Reshaping a helical minibinder against the UPF0235 protein DRI61_01415

The target was DRI61_01415, a UPF0235 protein from Chloroflexota, or possibly one domain of it.

Target sequence: MKKIKFHITKAERGAAFTVVVIPRAKRNEIVGRYGDAIKVKIAAPPEKGKANKELISFLSEKLGVEKSRLEIVAGATSRSKVVSVIGMSPQEVEERLLS

The starting design was an 89-residue minibinder with three helices.

Starting sequence: SRKERIDTQIFNVWVAIRSIFNMPPKEMIKIFEERREKIERLIKNIKKNAVTDEQRREAKQLEKDFKKLKKFVKEVKEEEEELEEEENQ

Structure prediction before any mutation:
């Protein structure tokens, strides 16, 4: 299977990564790598965008960036979501989420 | 600033297009249909609001890349429909 490639028009703009979301968890938690993605437990139901909102809040906290620098750019209605972050390299994202 | 906002929009659209290209067939079709109208609208807004010539060139490239994605998704849909027909025989 192909990995998502970080081909950016401007190399320093940011990163993108895939998360697989398990909703209705007891607490927000990075579970770890799951194939080419990061598996994340989210303490919110999936309905009406609640899990998406909580995911962005959780990632904002974990990455140390404002929510406005994060966006779900694809897969908003899917368990497998592509998230972008502005002003952070792919290496920094991996270090903060998987170390 | 307005330049930074447009740069962010360009990056996010680029990520969306590339990400969809790399998805497995059934997921690609689903996510493309979910996101298509928003991507089209974002490209239109980028073109309208671009501040620099570089941003205008990037917007035109995004438009070209999105057209390629649309064509590719159509081909993938046709192939998936053919496979489903073969499985039902």
């Amino acid at each position: 299977m192909k990995k998502i490639k970080f081909h950016i028009t401007k190399a320093e703009r940011g990163a993108a990564f895939t998360v697989v979301v398990i909703p209705r968890a007891k607490r927000n938690e990075i579970v770890g790598r799951y194939g080419d993605a990061i598996k994340v437990k989210i303490a919110a139901p999936p309905e009406k965008g609640k899990a998406n909102k909580e995911l962005i809040s959780f990632l904002s906290e974990k990455l140390g960036v404002e929510k406005s620098r994060l966006e779900i750019v694809a897969g908003a209605t899917s368990r497998s979501k592509v998230v972008s972050v502005i002003g952070m390299s792919p290496q920094e994202v991996e270090e903060r989420l998987l170390s | 600033s307005r330049k930074e906002r447009i740069d962010t929009q360009i990056f996010n659209v680029w990520v969306a297009i590339r990400s969809i290209f790399n998805m497995p067939p059934k997921e690609m079709i689903k996510i493309f249909e979910e996101r298509r109208e928003k991507i089209e609208r974002l490209i239109k807004n980028i073109k309208k609001n671009a501040v620099t010539d570089e941003q205008r060139r990037e917007a035109k490239q995004l438009e070209k890349d999105f057209k390629k994605l649309k064509k590719f998704v159509k081909e993938v849909k046709e192939e998936e429909e053919e496979l489903e027909e073969e499985e039902n025989q």

The starting site lay on the target's strands, where Ala15, Ala16, Val73, Val82 and Ile86 offered a nonpolar surface, bordered by Arg13, Glu71 and the loop around Thr77. The binder's first helix covered this surface and its second reached the loop.

Each effect described here rests on a score for a predicted interface, so structures and outcomes alike were computed, not measured. Every candidate was built on and compared with the best design so far, called the template.

The first candidate, F21A/M28T, ranked higher and became the template. Neither binder position had held a steady contact before, and Thr28 still had none, but Ala21 now rested against target Phe6. The pose shifted, bringing binder Ile17 to Phe6 as well and binder Trp14 to the backbone of target His7, while salt bridges to target Glu71 and Arg13 were lost. The smaller side chain at 21 may have made room for the target's N-terminal segment, though neither change was tested alone.

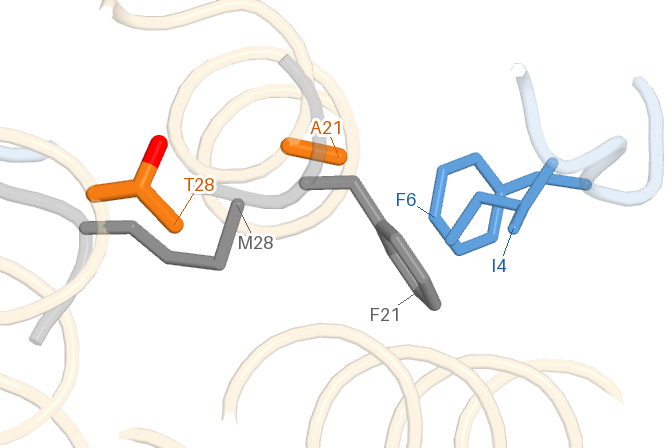
F21A/M28T near target Ile4 and Phe6, with old side chains in gray, new ones in orange and target residues in blue. Only one of the repeated predictions is pictured each time, with dashes for its possible hydrogen bonds; only those that persist from model to model count as bonds in the text.

W14N/A21W was far inferior by the score, and no reliable pose emerged. Both changes lay in the first helix, where Trp14 had hydrogen-bonded to the target's His7 backbone and leaned on Ile8 and Thr9. Tryptophan at 21 may have crowded target Phe6, but its effect could not be separated from that of Asn14.

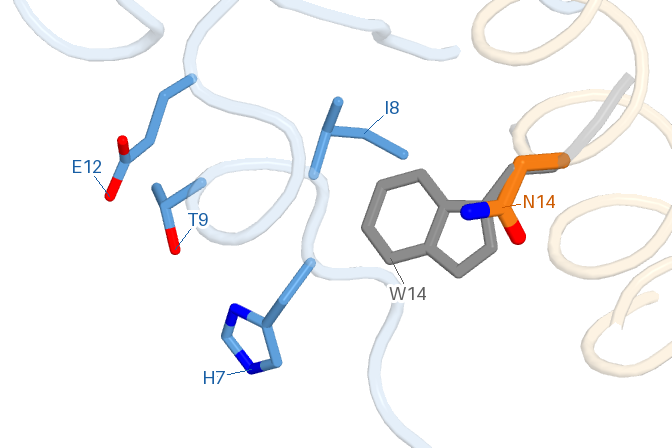
W14N beside target His7, Ile8, Thr9 and Glu12.

For W14R/F72Y, the predicted effect was strongly negative, and the binding mode was uncertain. Arginine put a long, charged side chain where Trp14 had met target residues 7 to 9. In the third helix, tyrosine added a hydroxyl to the ring that had touched target Ile4. Which change mattered was unclear.

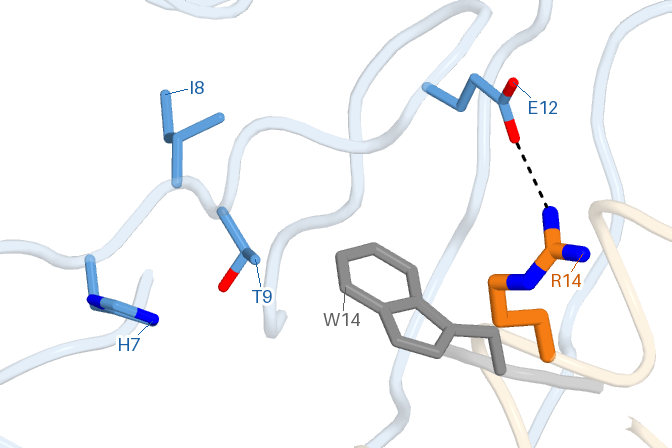
W14R with target His7, Ile8, Thr9 and Glu12.

F11L/R35K ranked much lower and could not be placed with confidence. Binder Phe11 had lain across target Glu12, Gly14, Ala15 and Ile86, while Arg35, in the second helix, had hydrogen-bonded to the backbone of target Ile72 and Val73. Both substitutions looked conservative, but leucine lacks the flat ring and lysine the forked hydrogen-bonding tip.

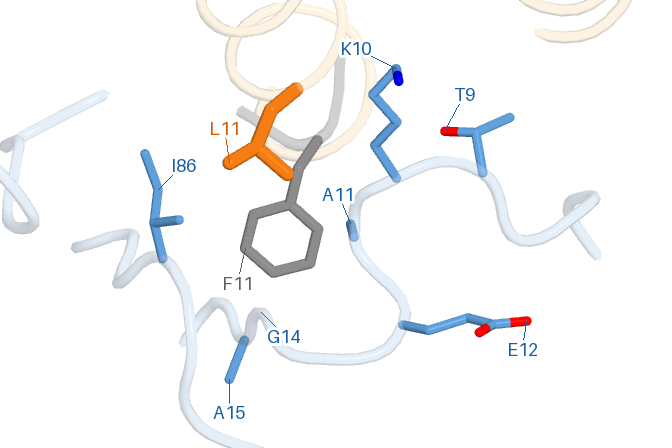
F11L among target residues 9 to 12, Gly14, Ala15 and Ile86.

R18I/E27Q/E58L/D65S was predicted to be severely damaging and left the pose unresolved. Binder Arg18 had contacted target Phe6, and Glu27 had only grazed Ser80. In the third helix, Glu58 had hydrogen-bonded to target His7, Thr9 and the Lys10 backbone, and Asp65 to His7. Removing both carboxylates plausibly undid that polar network, although no single change could be blamed.

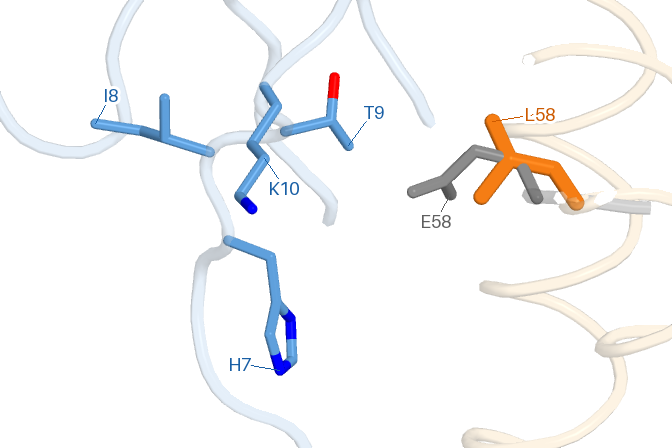
E58L next to target His7, Ile8, Thr9 and Lys10.

E27Q/E58Y also ranked far below the template. Gln27 remained at the fringe of the interface. Tyr58 lay against target Thr9, Lys10 and Ala11 but made none of the glutamate's hydrogen bonds, and binder Trp14 lost its bond to the target backbone. Despite a regained salt bridge from binder Asp7 to target Arg13, ring packing seemed a poor substitute for the polar contacts at 58.

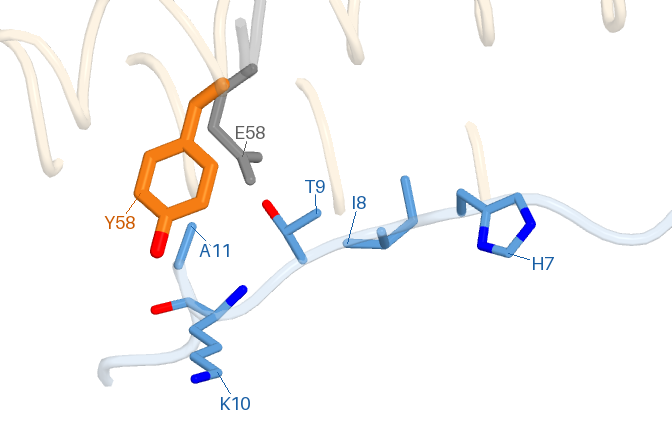
E58Y alongside target residues His7 to Ala11.

The predicted effect of I10A/F11M/Q61L/D65V was heavily negative, with no dependable pose. The first two changes trimmed binder Ile10, which had touched target Ala11, and took away the Phe11 ring. The others placed nonpolar side chains where Gln61 and Asp65 had met target His7. Packing and hydrogen bonding may both have suffered.

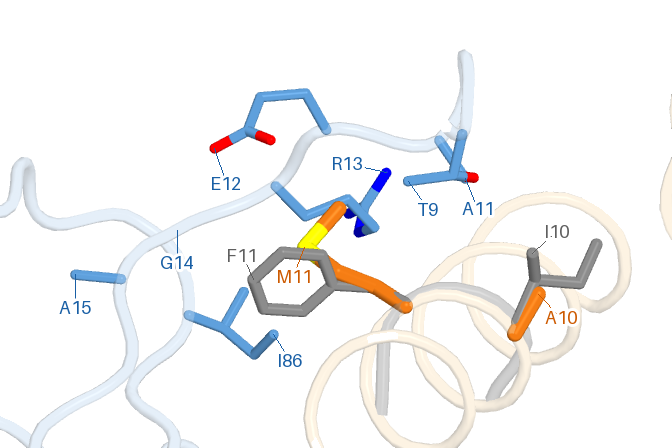
F11M/I10A, overlaid on the template's pose, with target Thr9, residues 11 to 15 and Ile86.

A16K/E34K was markedly inferior by the score, and its placement was uncertain. Binder Ala16 had sat against target Val73, a nonpolar spot probably ill suited to lysine. Binder Glu34 had hydrogen-bonded to the target's Gly75 to Thr77 backbone and to Thr77 itself. A carboxylate can accept bonds from such a loop, whereas a lysine side chain only donates them.

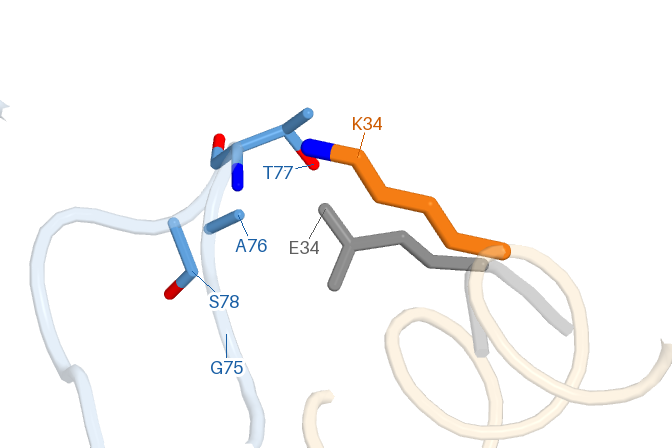
E34K, overlaid on the template's pose, with target Gly75, Ala76, Thr77 and Ser78.

P24E was predicted to be tolerated, ranking about level with the template, and was not kept. Neither proline nor glutamate at this binder loop position had a steady target contact. A salt bridge from binder Lys38 to target Glu71 reappeared without evident benefit.

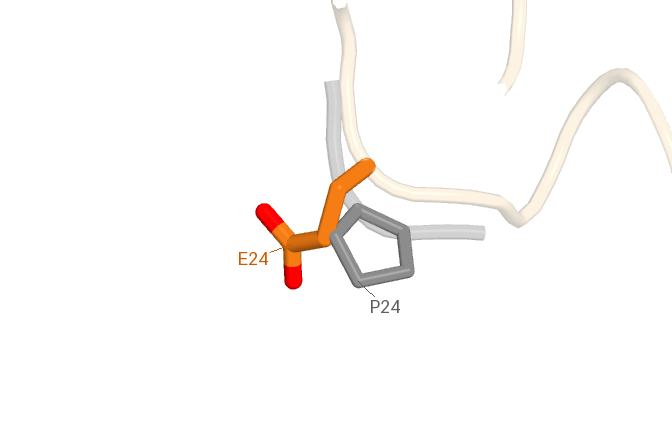
P24E, with no target residue close enough to be drawn.

R18N ranked lower. Asparagine at this first-helix position still touched target Phe6, as arginine had. Elsewhere, binder Leu69 gained contact with Phe6 and binder Glu54 lost contact with target Lys10. These small differences did not clearly explain the decline.

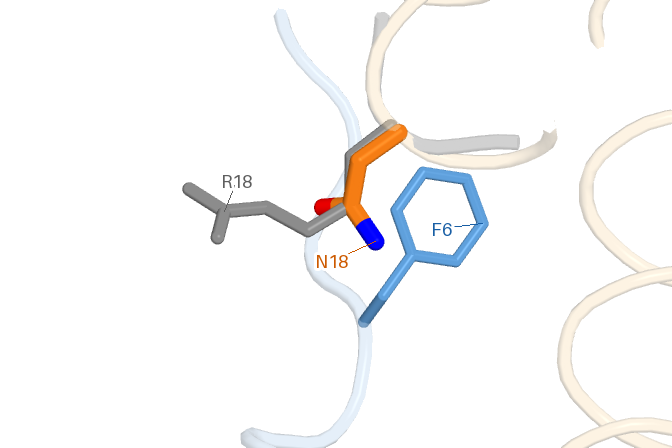
R18N beside target Phe6.

F11M/N12E/V15I/F72W was predicted to be highly damaging and yielded no trustworthy pose. Besides removing the Phe11 ring, it enlarged binder Val15 against target Ala16 and Val73, and binder Phe72 against Ile4. Binder Asn12 had hydrogen-bonded to target Glu71 and Ser84, so glutamate there may have been repelled by Glu71.

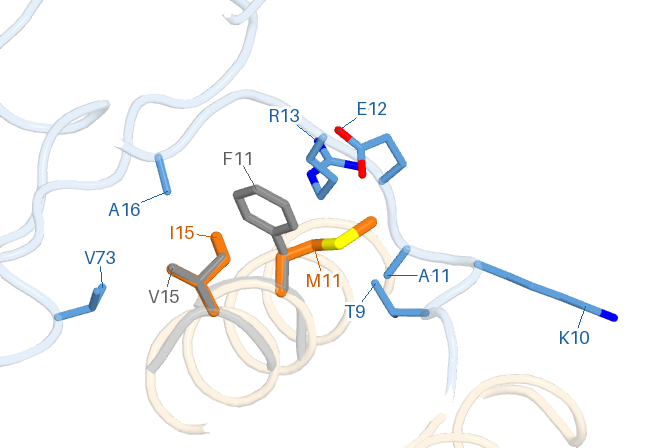
F11M/V15I, overlaid on the template's pose, with target residues 9 to 13, Ala16 and Val73.

D65Y alone ranked much lower. Aspartate had packed against target Phe6 and His7 and hydrogen-bonded to the latter, whereas tyrosine touched Ile4 instead. Binder Trp14 also lost its contacts with target His7 and Thr9. Together with the serine and valine candidates, this suggested that a short acidic side chain helped hold this stretch of the target in place.

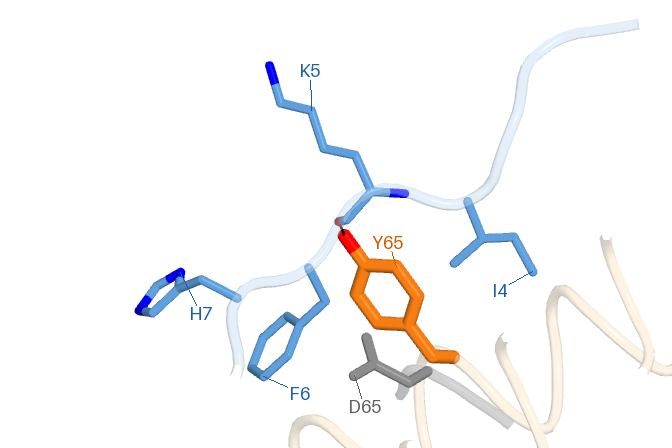
D65Y with target Ile4, Lys5, Phe6 and His7.

D7T had a negative predicted effect. Near the start of the first helix, Asp7 had contacted target Ala11 and Arg13, while threonine contacted Ala11 and Glu12. Losing a negative charge near the arginine was a plausible cost, although this template had no salt bridge there.

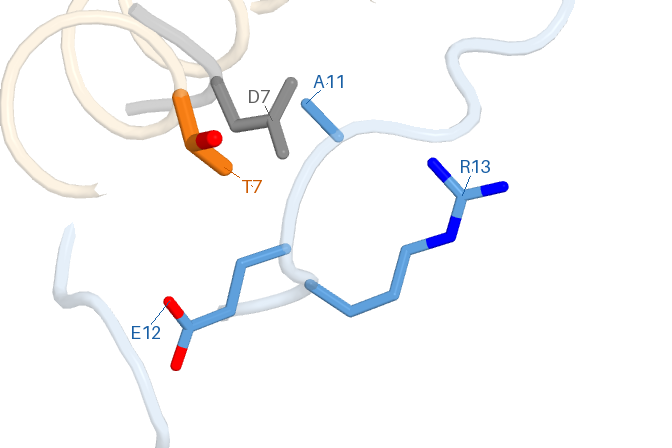
D7T near target Ala11, Glu12 and Arg13.

F11Q was far inferior by the score, leaving no credible pose. This isolated the loss of the ring that had covered target Gly14, Ala15 and Ile86. Glycine and alanine leave a shallow surface that a broad, flat side chain can fill, which may explain why candidates with leucine, methionine or glutamine all fared poorly.

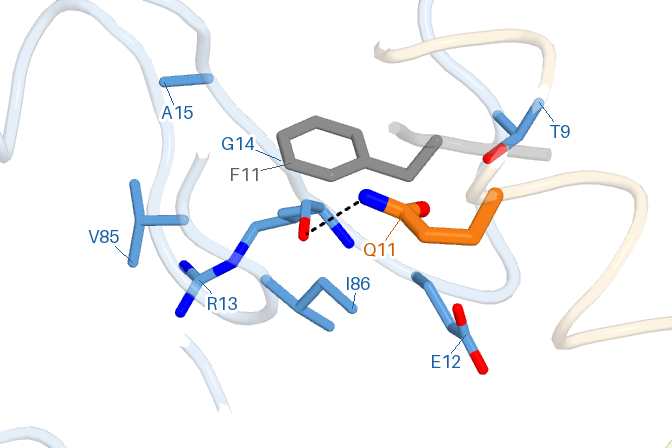
F11Q with target Thr9, residues 12 to 15, Val85 and Ile86.

W14S/I31N/R35E/F72Y was superior by the score and became the template. Ser14 kept contact with target Thr9. Asn31 exchanged isoleucine's packing for a hydrogen bond to the target's Gly75 backbone, and Tyr72 reached target Met1 as well as Ile4. Glu35 gave up arginine's backbone bonds and only brushed the target, while binder Lys38 paired with target Glu71 and binder Asp65 lost a hydrogen bond to His7. No one change could take the credit, but Trp14 and Arg35 were evidently replaceable, and Tyr72 was acceptable in this company.

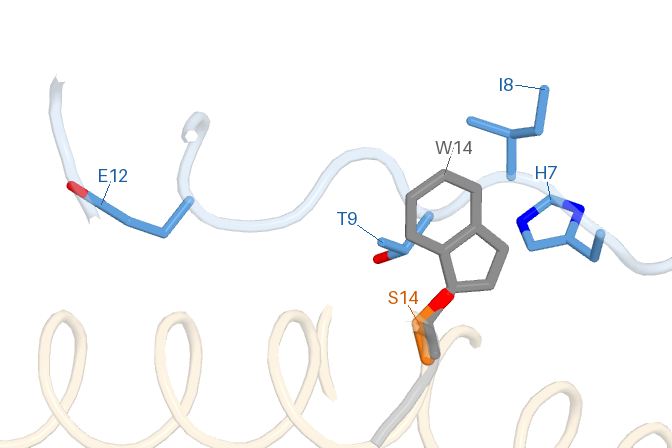
W14S beside target His7, Ile8, Thr9 and Glu12.

R18N, made on this new template, was predicted to be strongly advantageous and was carried forward. Where arginine had touched target Phe6, asparagine now contacted Ile8. Binder Asp7 gained a salt bridge with target Lys10 and contact with Arg13, though binder Glu58 lost its bond to His7. The same change had ranked lower before, so its value depended on its surroundings. Perhaps replacing the bulky Trp14, one helical turn away, had let Ile8 settle near the short asparagine.

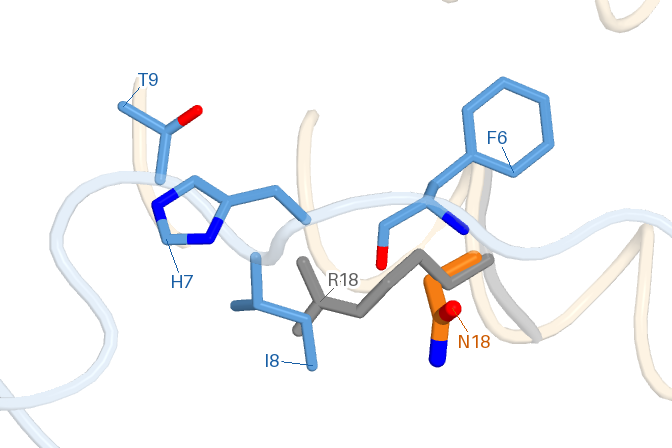
R18N with target Phe6, His7, Ile8 and Thr9.

S14A/E34F/E35H/Y72E ranked lower. Ala14 lost serine's hydrogen bonds to the target's His7 and Thr9 backbone, and Phe34 lay on the target loop without glutamate's bond to Thr77. His35 gained a bond to the target's Gly75 backbone, while Glu72 traded contact with Met1 for Lys2. The salt bridge from binder Asp7 to target Lys10 also disappeared. The lost polar contacts may have outweighed the gains.

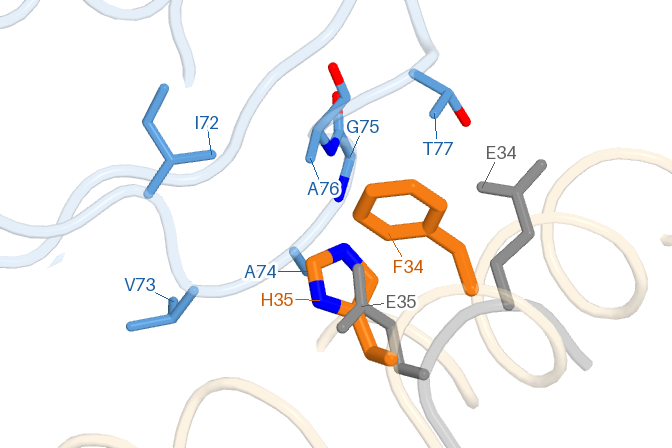
E35H/E34F along target residues Ile72 to Thr77.

The best design overall therefore carried W14S/R18N/F21A/M28T/I31N/R35E/F72Y. It ranked far above the start, with a confidently predicted interface.

Final sequence: SRKERIDTQIFNVSVAINSIANMPPKETIKNFEEEREKIERLIKNIKKNAVTDEQRREAKQLEKDFKKLKKYVKEVKEEEEELEEEENQ

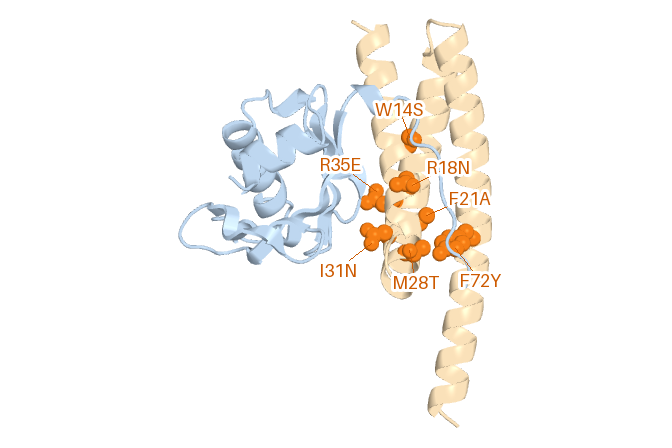
The whole final complex, with the target in pale blue, the binder in pale orange and side chains that differ from the start as orange spheres.

For this target, the predictions favored a binder that covered the nonpolar strand surface and also held the N-terminal segment. The clearest requirement was the aromatic Phe11 over target Gly14, Ala15 and Ile86, accompanied by compact Val15 and Ala16 against Val73. Along the N-terminal segment, the preferred combination was small Ala21 by target Phe6, short polar Ser14 and Asn18 by residues 7 to 9, and Tyr72 by Met1 and Ile4.

Around that core, the predictions favored acidic binder residues: Asp7 and Glu58 near target Lys10, Asp65 near Phe6, and Glu34 at Thr77. Binder Asn12 and Asn31 added hydrogen bonds to target Ser84 and Gly75. Single changes argued against losing Phe11, placing tyrosine at 65 or placing threonine at 7. Combined changes argued, less decisively, against bulk at 21, lysine at 16 or 34, and nonpolar or aromatic side chains at 58. Position 18 had to be judged together with the rest of the design.